User: The target is the DksA C4-type domain-containing protein from Bacillota, and the binder is a 67-residue minibinder. Everything here, structures and effects alike, comes from a structure prediction model; nobody has measured binding.
Target: MMIINPNEDYFKQKLEWVAQRMAALEEIEARLQEMRSLAVYARDNYIDRDMARAFNTRLQVLQQEIIELDEQTRVFCLDCQ
Starting binder: MSRIEKQARIIKEALADIFKKSDDNGEFTEIARNLIKLMERIVKAEEQLKKLKKKLKKNLKKDSKSS

In silico complex, binder last:
């Protein structure tokens, strides 16, 4: 027979979910740092049309990755349903 | 101020400076608007997560204070 403290087990599972969400936020921060580098470069330097198109494409990719990481959190939020 | 919020501010200010120097509001402007909205959503999510973490830790301390 397993003696389980249901309140403690419930809170431990929620904390594990919080840890996974915190890891997703770290992944989001890394992508924001690259976005920051692109924006600062574009602010401080001349960029021609081809380079601007490449920057826009990279920003769109990074933005989509952040959206996917953020959606993972919404799906697993126990209090958000 | 969190690291995410600090980076979001720097990005927003850099984009604003680019807009002041450029009269062209084409594709770059649309991407910047969407990025600002996304960053605002992420900052709010981080805030809510920190509050939830505090509540969960408080409840665990209450349960583990038996002895």
């Amino acid at each position: 027979m397993m003696i389980i403290n249901p309140n403690e087990d419930y809170f431990k599972q929620k904390l594990e979910w919080v840890a996974q969400r915190m890891a997703a936020l770290e992944e989001i921060e890394a992508r924001l740092q690259e976005m920051r580098s692109l924006a600062v470069y574009a602010r401080d330097n001349y960029i021609d049309r081809d380079m601007a198109r490449a920057f826009n494409t990279r920003l769109q990719v990074l933005q989509q990755e952040i959206i996917e990481l953020d959606e993972q959190t919404r799906v697993f939020c126990l209090d958000c349903q | 101020m969190s690291r995410i919020e600090k980076q979001a501010r720097i990005i927003k200010e850099a984009l604003a400076d680019i807009f002041k120097k450029s009269d062209d509001n084409g594709e770059f402007t649309e991407i910047a608007r969407n990025l600002i909205k996304l960053m605002e959503r992420i900052v709010k999510a981080e805030e809510q997560l920190k509050k939830l973490k505090k509540k969960l830790k408080k409840n665990l301390k209450k349960d583990s204070k038996s002895s």
The first round is N34H, on the binder's second helix. What does the mutation do?

Advisor: Computed binding stays about level, so the starting design remains the best so far. N34 only grazes target Q63, and H34 does the same. Elsewhere, binder L56 picks up target F11 and K57 picks up target L15, but these extra contacts bring no predicted benefit. One polar side chain replaces another at the margin of the interface, which probably explains why so little changes.

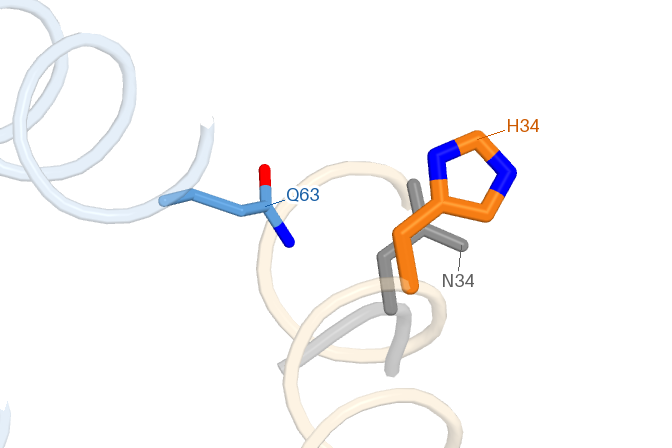
N34H in close-up, with the old binder side chain in gray, the new one in orange and target Q63 in blue. Each close-up shows one of several predicted models, with close polar atoms joined by dashes; the text counts only contacts that most of the models share.

User: The next mutation is E46W, also on helix 2. It swaps a charged side chain for a large aromatic one. How does it fare?

Advisor: It is predicted to diminish binding by a large margin, and it is not kept. E46 lies against target L25. W46 still reaches L25 and adds M22, while binder Q7 gains a hydrogen bond to target E29 and L56 touches F11. The one listed loss is on helix 1, where binder I4 no longer meets L25. Counting contacts would suggest an improvement, so the contacts alone don't explain the drop. Perhaps the much bulkier side chain fits poorly here.

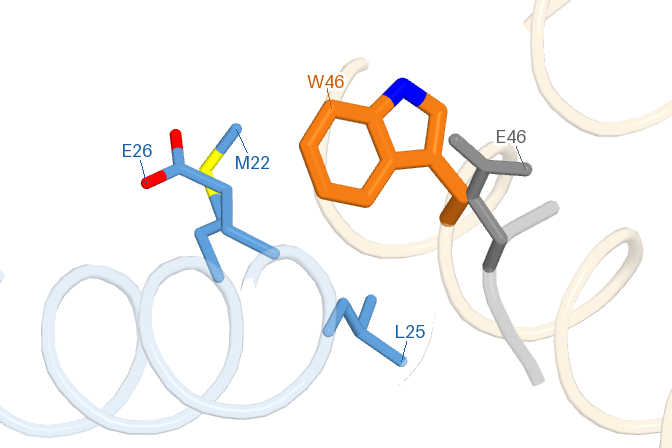
E46W in close-up, with target M22, L25 and E26.

User: Now F28S, near the start of helix 2. What becomes of binding when serine replaces phenylalanine?

Advisor: Computed binding goes down sharply, and the starting design stays in place. F28 rests against target N56, whereas S28 has no reliably predicted position there. Serine is small and polar, so it probably can't replace the broad hydrophobic surface of phenylalanine.

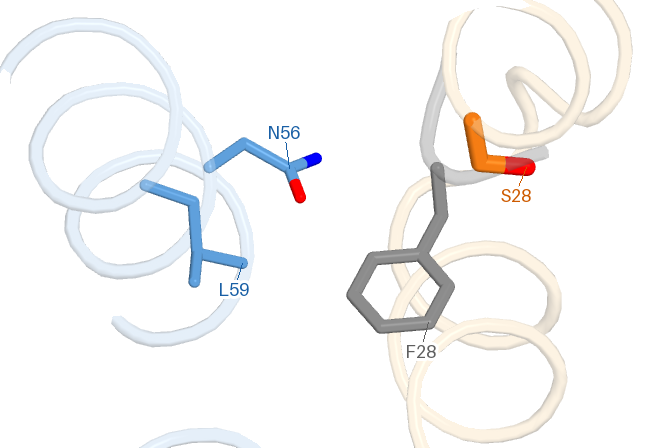
F28S in close-up, with target N56 and L59.

User: What about D63G, close to the binder's C-terminal end?

Advisor: There is no real change in predicted binding, and the mutation is not carried forward. D63 makes only glancing contact with target N7, E8 and F11, and G63, with no side chain to offer, makes no lasting contact. Binder Q7 loses its hydrogen bond to the backbone of target Q33, while L56 gains F11 and K57 gains L15. The likely reading is that D63 contributes little, so there is little to lose.

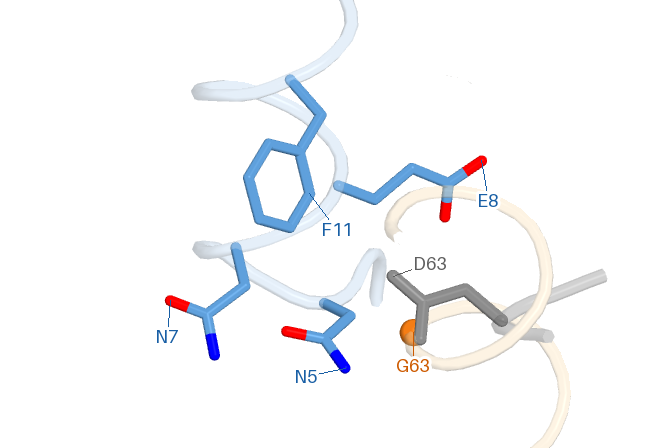
D63G in close-up, with target N5, N7, E8 and F11.

User: The following round makes two mutations together, D17Y/D63Q. D17 is on helix 1. Does the pair help or hurt?

Advisor: The pair is predicted to diminish binding, by a plain rather than a drastic amount, so the best design so far is still the starting one. D17 sits beside target R43, and Y17 loses that contact. At the other site, Q63 does more than D63 did: it forms a hydrogen bond to target N5 and touches N7, E8 and F11. Binder I31 also gains a hydrogen bond from its backbone to target Q63, and L56 and K57 again reach F11 and L15. Against that, binder Q7 loses its bond to the backbone of Q33.

One possible reason for the fall is the loss of a negative charge next to the positive R43. Because the mutations come together, though, neither can be blamed with certainty.

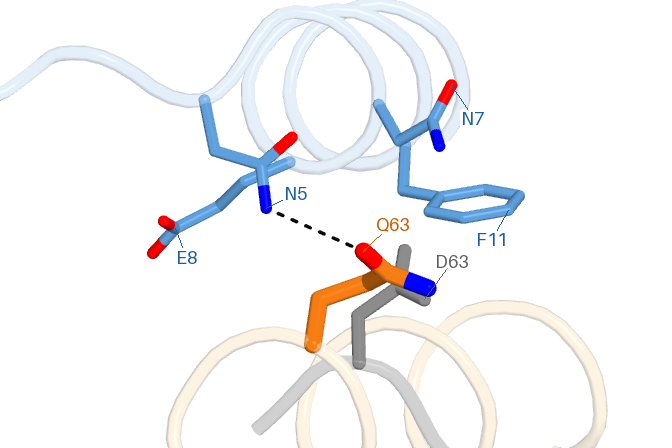
D63Q, from the D17Y/D63Q pair, in close-up with target N5, N7, E8 and F11.

User: Next is I10T, on helix 1. Threonine is also branched, but smaller and more polar. What is the result?

Advisor: Computed binding falls a long way, and the mutation is dropped. Both I10 and T10 lie against target R36, so the listed contact survives. There are even gains elsewhere: F28 meets target L59, and the backbone of I31 bonds to target Q63. The contact list therefore doesn't account for the result. A fair inference is that this position needs the greasy bulk of isoleucine, which threonine only partly supplies.

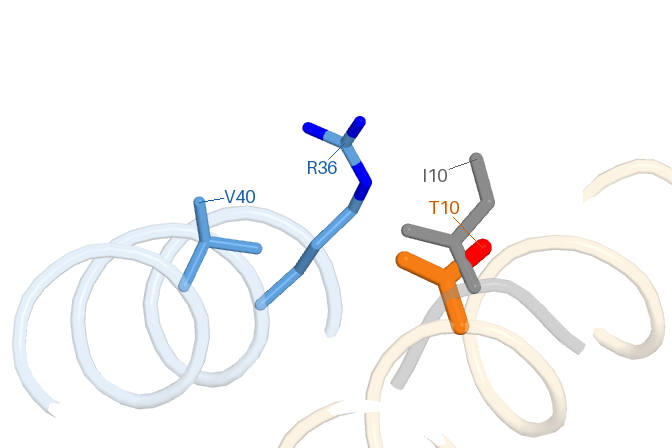
I10T in close-up, with target R36 and V40.

User: I18L, further along helix 1, looks milder, since both side chains are hydrophobic and equal in size. Is it tolerated?

Advisor: It isn't: the model expects much weaker binding, and I18 stays. I18 touches target A42 and R43, while L18 keeps only A42. Binder I4 also loses target L25. Three contacts appear elsewhere, namely a hydrogen bond from E27 to target N56, one from the backbone of I31 to target Q63, and L56 against F11, but they don't make up for it. As size and greasiness barely change, the different branching of the side chain may be what matters.

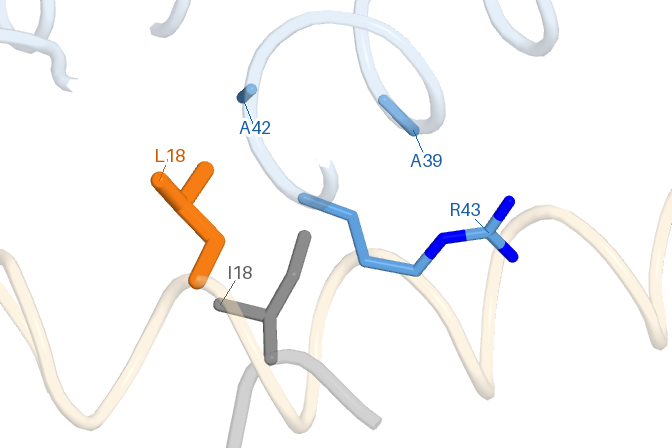
I18L in close-up, with target A39, A42 and R43.

User: Then comes I4L/L60G, with one mutation near each end of the binder. What happens?

Advisor: Predicted binding drops heavily, and the pair is not kept. I4, on helix 1, lies against target L25 and E29. L60, on helix 2, lies against target F11. Neither L4 nor G60 is placed with confidence, so both sets of contacts go. Glycine removes the hydrophobic side chain at 60 altogether, which plausibly hurts, but the round can't show how much of the damage belongs to either mutation.

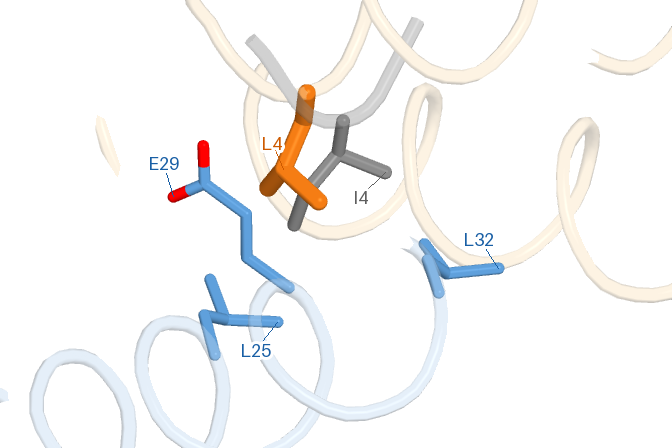
I4L, from the I4L/L60G pair, in close-up with target L25, E29 and L32.

User: M39L/K65L is another pair, both on helix 2. How does it compare?

Advisor: Computed binding goes up, and the pair becomes the best design so far. M39 lies against target L32, yet L39 only brushes it. K65 has no steady target contact, and neither does L65. The gains are elsewhere: L52 meets target C80, L56 meets F11, and K57 meets L15. The last two also appear in rounds that bring no benefit, so they are weak evidence. The contacts at the mutated positions don't explain the improvement, and the credit can't be divided between the two.

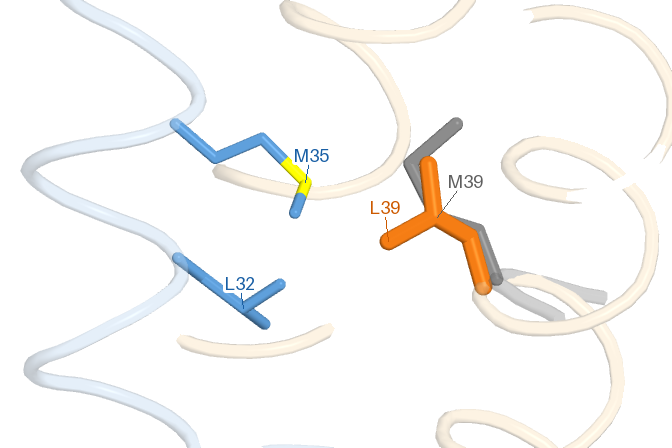
M39L, from the M39L/K65L pair, in close-up with target L32 and M35.

User: From that new best design, the next round is K21R, at the end of helix 1. Does arginine do as well as lysine?

Advisor: About as well: predicted binding hardly moves, and K21 is retained. The K21 side chain hydrogen-bonds to the target backbone at A42, R43 and N45. R21 keeps the bonds at A42 and R43, loses the one at N45, and rests against R43. Both side chains are long and positively charged, which probably lets one stand in for the other.

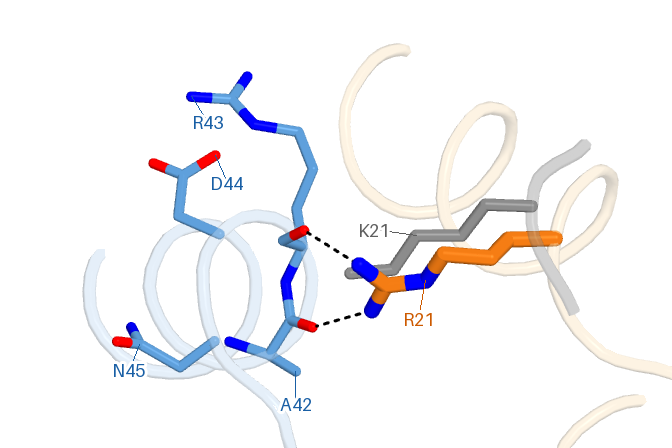
K21R in close-up, with target A42, R43, D44 and N45.

User: What about I42T, in the middle of helix 2?

Advisor: It is predicted to diminish binding severely, so I42 stays. I42 is in firm contact with target I28, I66 and D70. T42 only skims L25, I28 and I66. Binder Q7 loses target L32 and L52 loses C80, while L49 gains L25. Threonine is smaller and more polar, so it likely fills this largely hydrophobic spot less well.

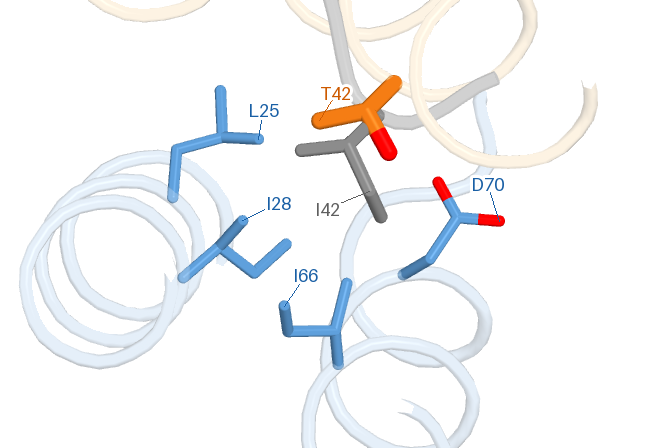
I42T in close-up, with target L25, I28, I66 and D70.

User: Position 63 comes up again with D63P. What does proline do there?

Advisor: Very little: computed binding is essentially unchanged, and the mutation is not adopted. In the current best design D63 merely grazes target N5, and P63 has no steady contact. As with D63G, the side chain seems to matter little here.

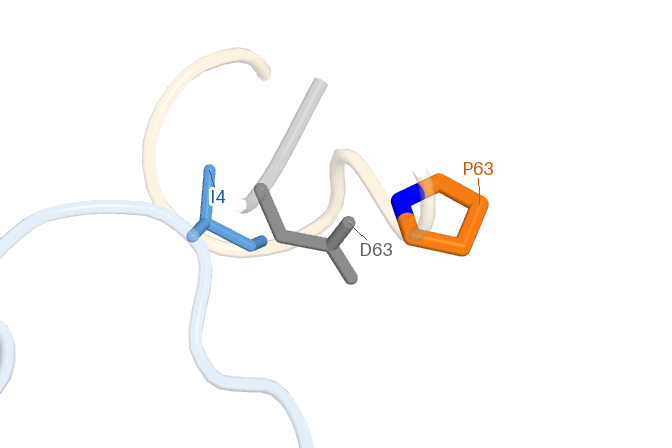
D63P in close-up with target I4, the old binder laid onto the new pose.

User: The next mutation is L49V, on helix 2, which trims a leucine to a valine. What is the outcome?

Advisor: This one is predicted to boost binding, and it joins M39L/K65L in the best design so far. L49 touches target V18, R21, M22 and V75, and V49 keeps all but V75. Further along the helix, K57 loses L15, and L60 loses E8 and K12. The design improves while its listed contacts shrink, so the contacts don't explain the gain. Valine is still hydrophobic but smaller, and may simply suit the space better.

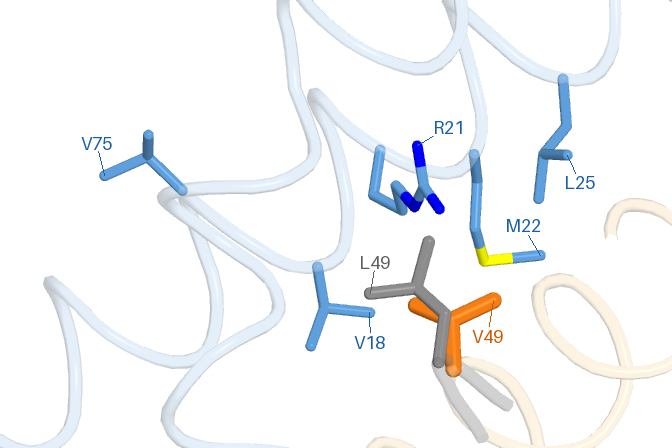
L49V in close-up, with target V18, R21, M22, L25 and V75.

User: D17 is changed again in the pair D17K/A45Q, with A45 on helix 2. What does this do?

Advisor: Computed binding goes down, clearly but not drastically, and the pair is left out. D17 and K17 both lie beside target R43, but lysine puts a positive charge next to a positive one, a likely source of repulsion. A45 just grazes target R21, and Q45 forms a hydrogen bond to it. Meanwhile V49 loses V18. The new bond doesn't rescue the design, though the round can't separate the two mutations.

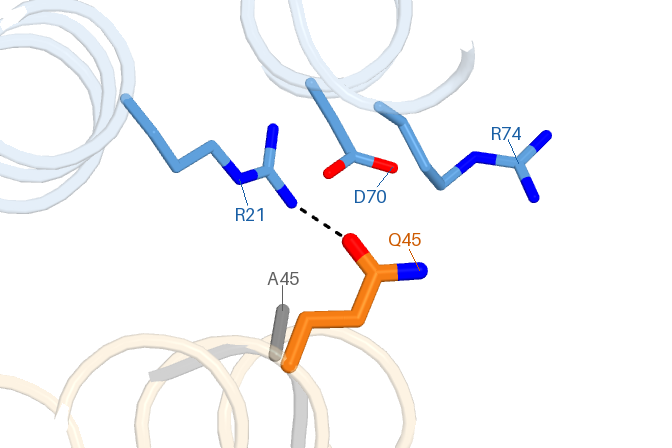
A45Q, from the D17K/A45Q pair, in close-up with target R21, D70 and R74.

User: Then L35H/K53Y, both on helix 2. Where does this pair land?

Advisor: Far below the best design so far in predicted binding, so it is rejected. L35 touches target M35. H35 keeps that contact, adds L59, and both touches and hydrogen-bonds to Q63. K53 lies against target V18, and Y53 covers L15, V18 and M22. F28 also gains N56, while I31 loses L59. More contacts accompany a much worse prediction, which the contacts can't explain. Placing a polar histidine where a leucine was may be part of it, but K53Y could equally contribute.

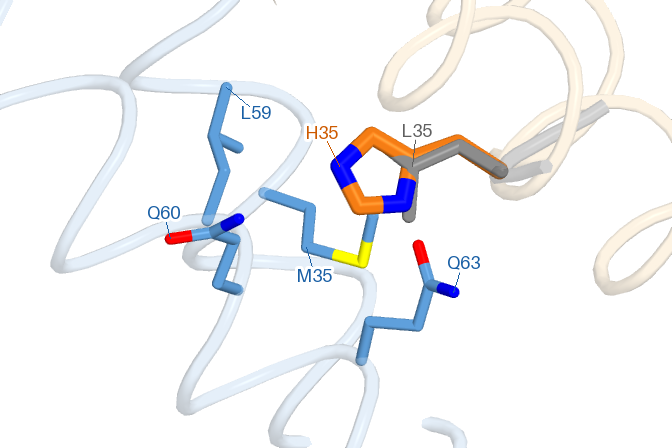
L35H, from the L35H/K53Y pair, in close-up with target M35, L59, Q60 and Q63.

User: And I11E/L35N, with one mutation on each helix?

Advisor: Predicted binding collapses again, and the best design stands. I11 sits against target L32, M35 and R36, and L35 against M35. Neither E11 nor N35 has a dependable position, so these contacts disappear. Exchanging two hydrophobic side chains for a charged and a polar one probably strips away greasy surface, though the two effects can't be told apart.

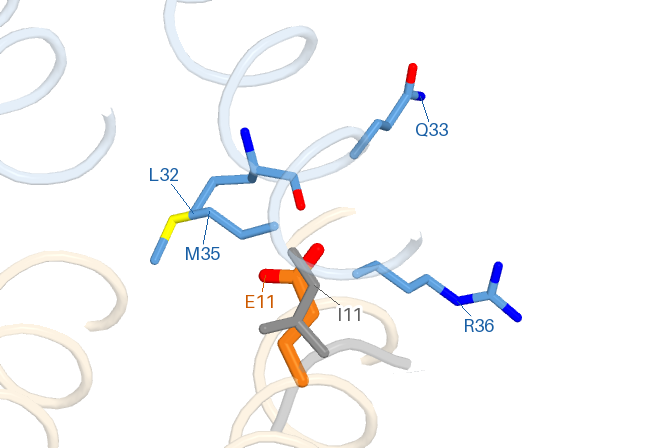
I11E, from the I11E/L35N pair, in close-up with target L32, Q33, M35 and R36.

User: Which design comes out best overall?

Advisor: The one carrying M39L, K65L and L49V, which is predicted to bind far better than the starting design.
Final binder: MSRIEKQARIIKEALADIFKKSDDNGEFTEIARNLIKLLERIVKAEEQVKKLKKKLKKNLKKDSLSS

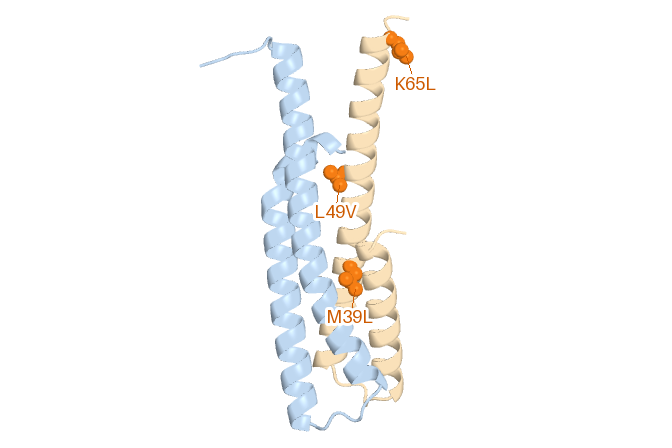
The whole final complex, target in pale blue and binder in pale orange, with the side chains changed by M39L, K65L and L49V as orange spheres.

User: So what does this target want from a binder?

Advisor: The predictions favor two helices that present a mostly hydrophobic face. On helix 1, I4, I10, I11 and I18 line up along target residues from L25 to R43. I10 and I18 have the clearest support, since I10T and I18L each do great harm alone. I4 and I11 were changed only in pairs, so their importance is likely but not isolated.

On helix 2, F28 and I42 should stay large and hydrophobic, as F28S and I42T show. L35 probably should too, because both pairs that make it polar fare badly. Position 49 favors valine over leucine, and L52, L56 and L60 extend the greasy contact toward target V18, L15 and F11. M39L/K65L helps as a pair, for reasons the contacts leave open.

Charge matters around the edges. An acidic D17 beside target R43 looks worth keeping, although both tests of it included a second mutation. K21 can be lysine or arginine, and R41 pairs with target D70, though that was never tested. Position 63 tolerates glycine and proline, and N34 tolerates histidine.

What to avoid is polar replacements in the hydrophobic face, and tryptophan at E46. It is also wise not to judge a mutation by its number of contacts: E46W and L35H/K53Y gain several and are predicted to do much worse, while L49V loses some and is predicted to do better.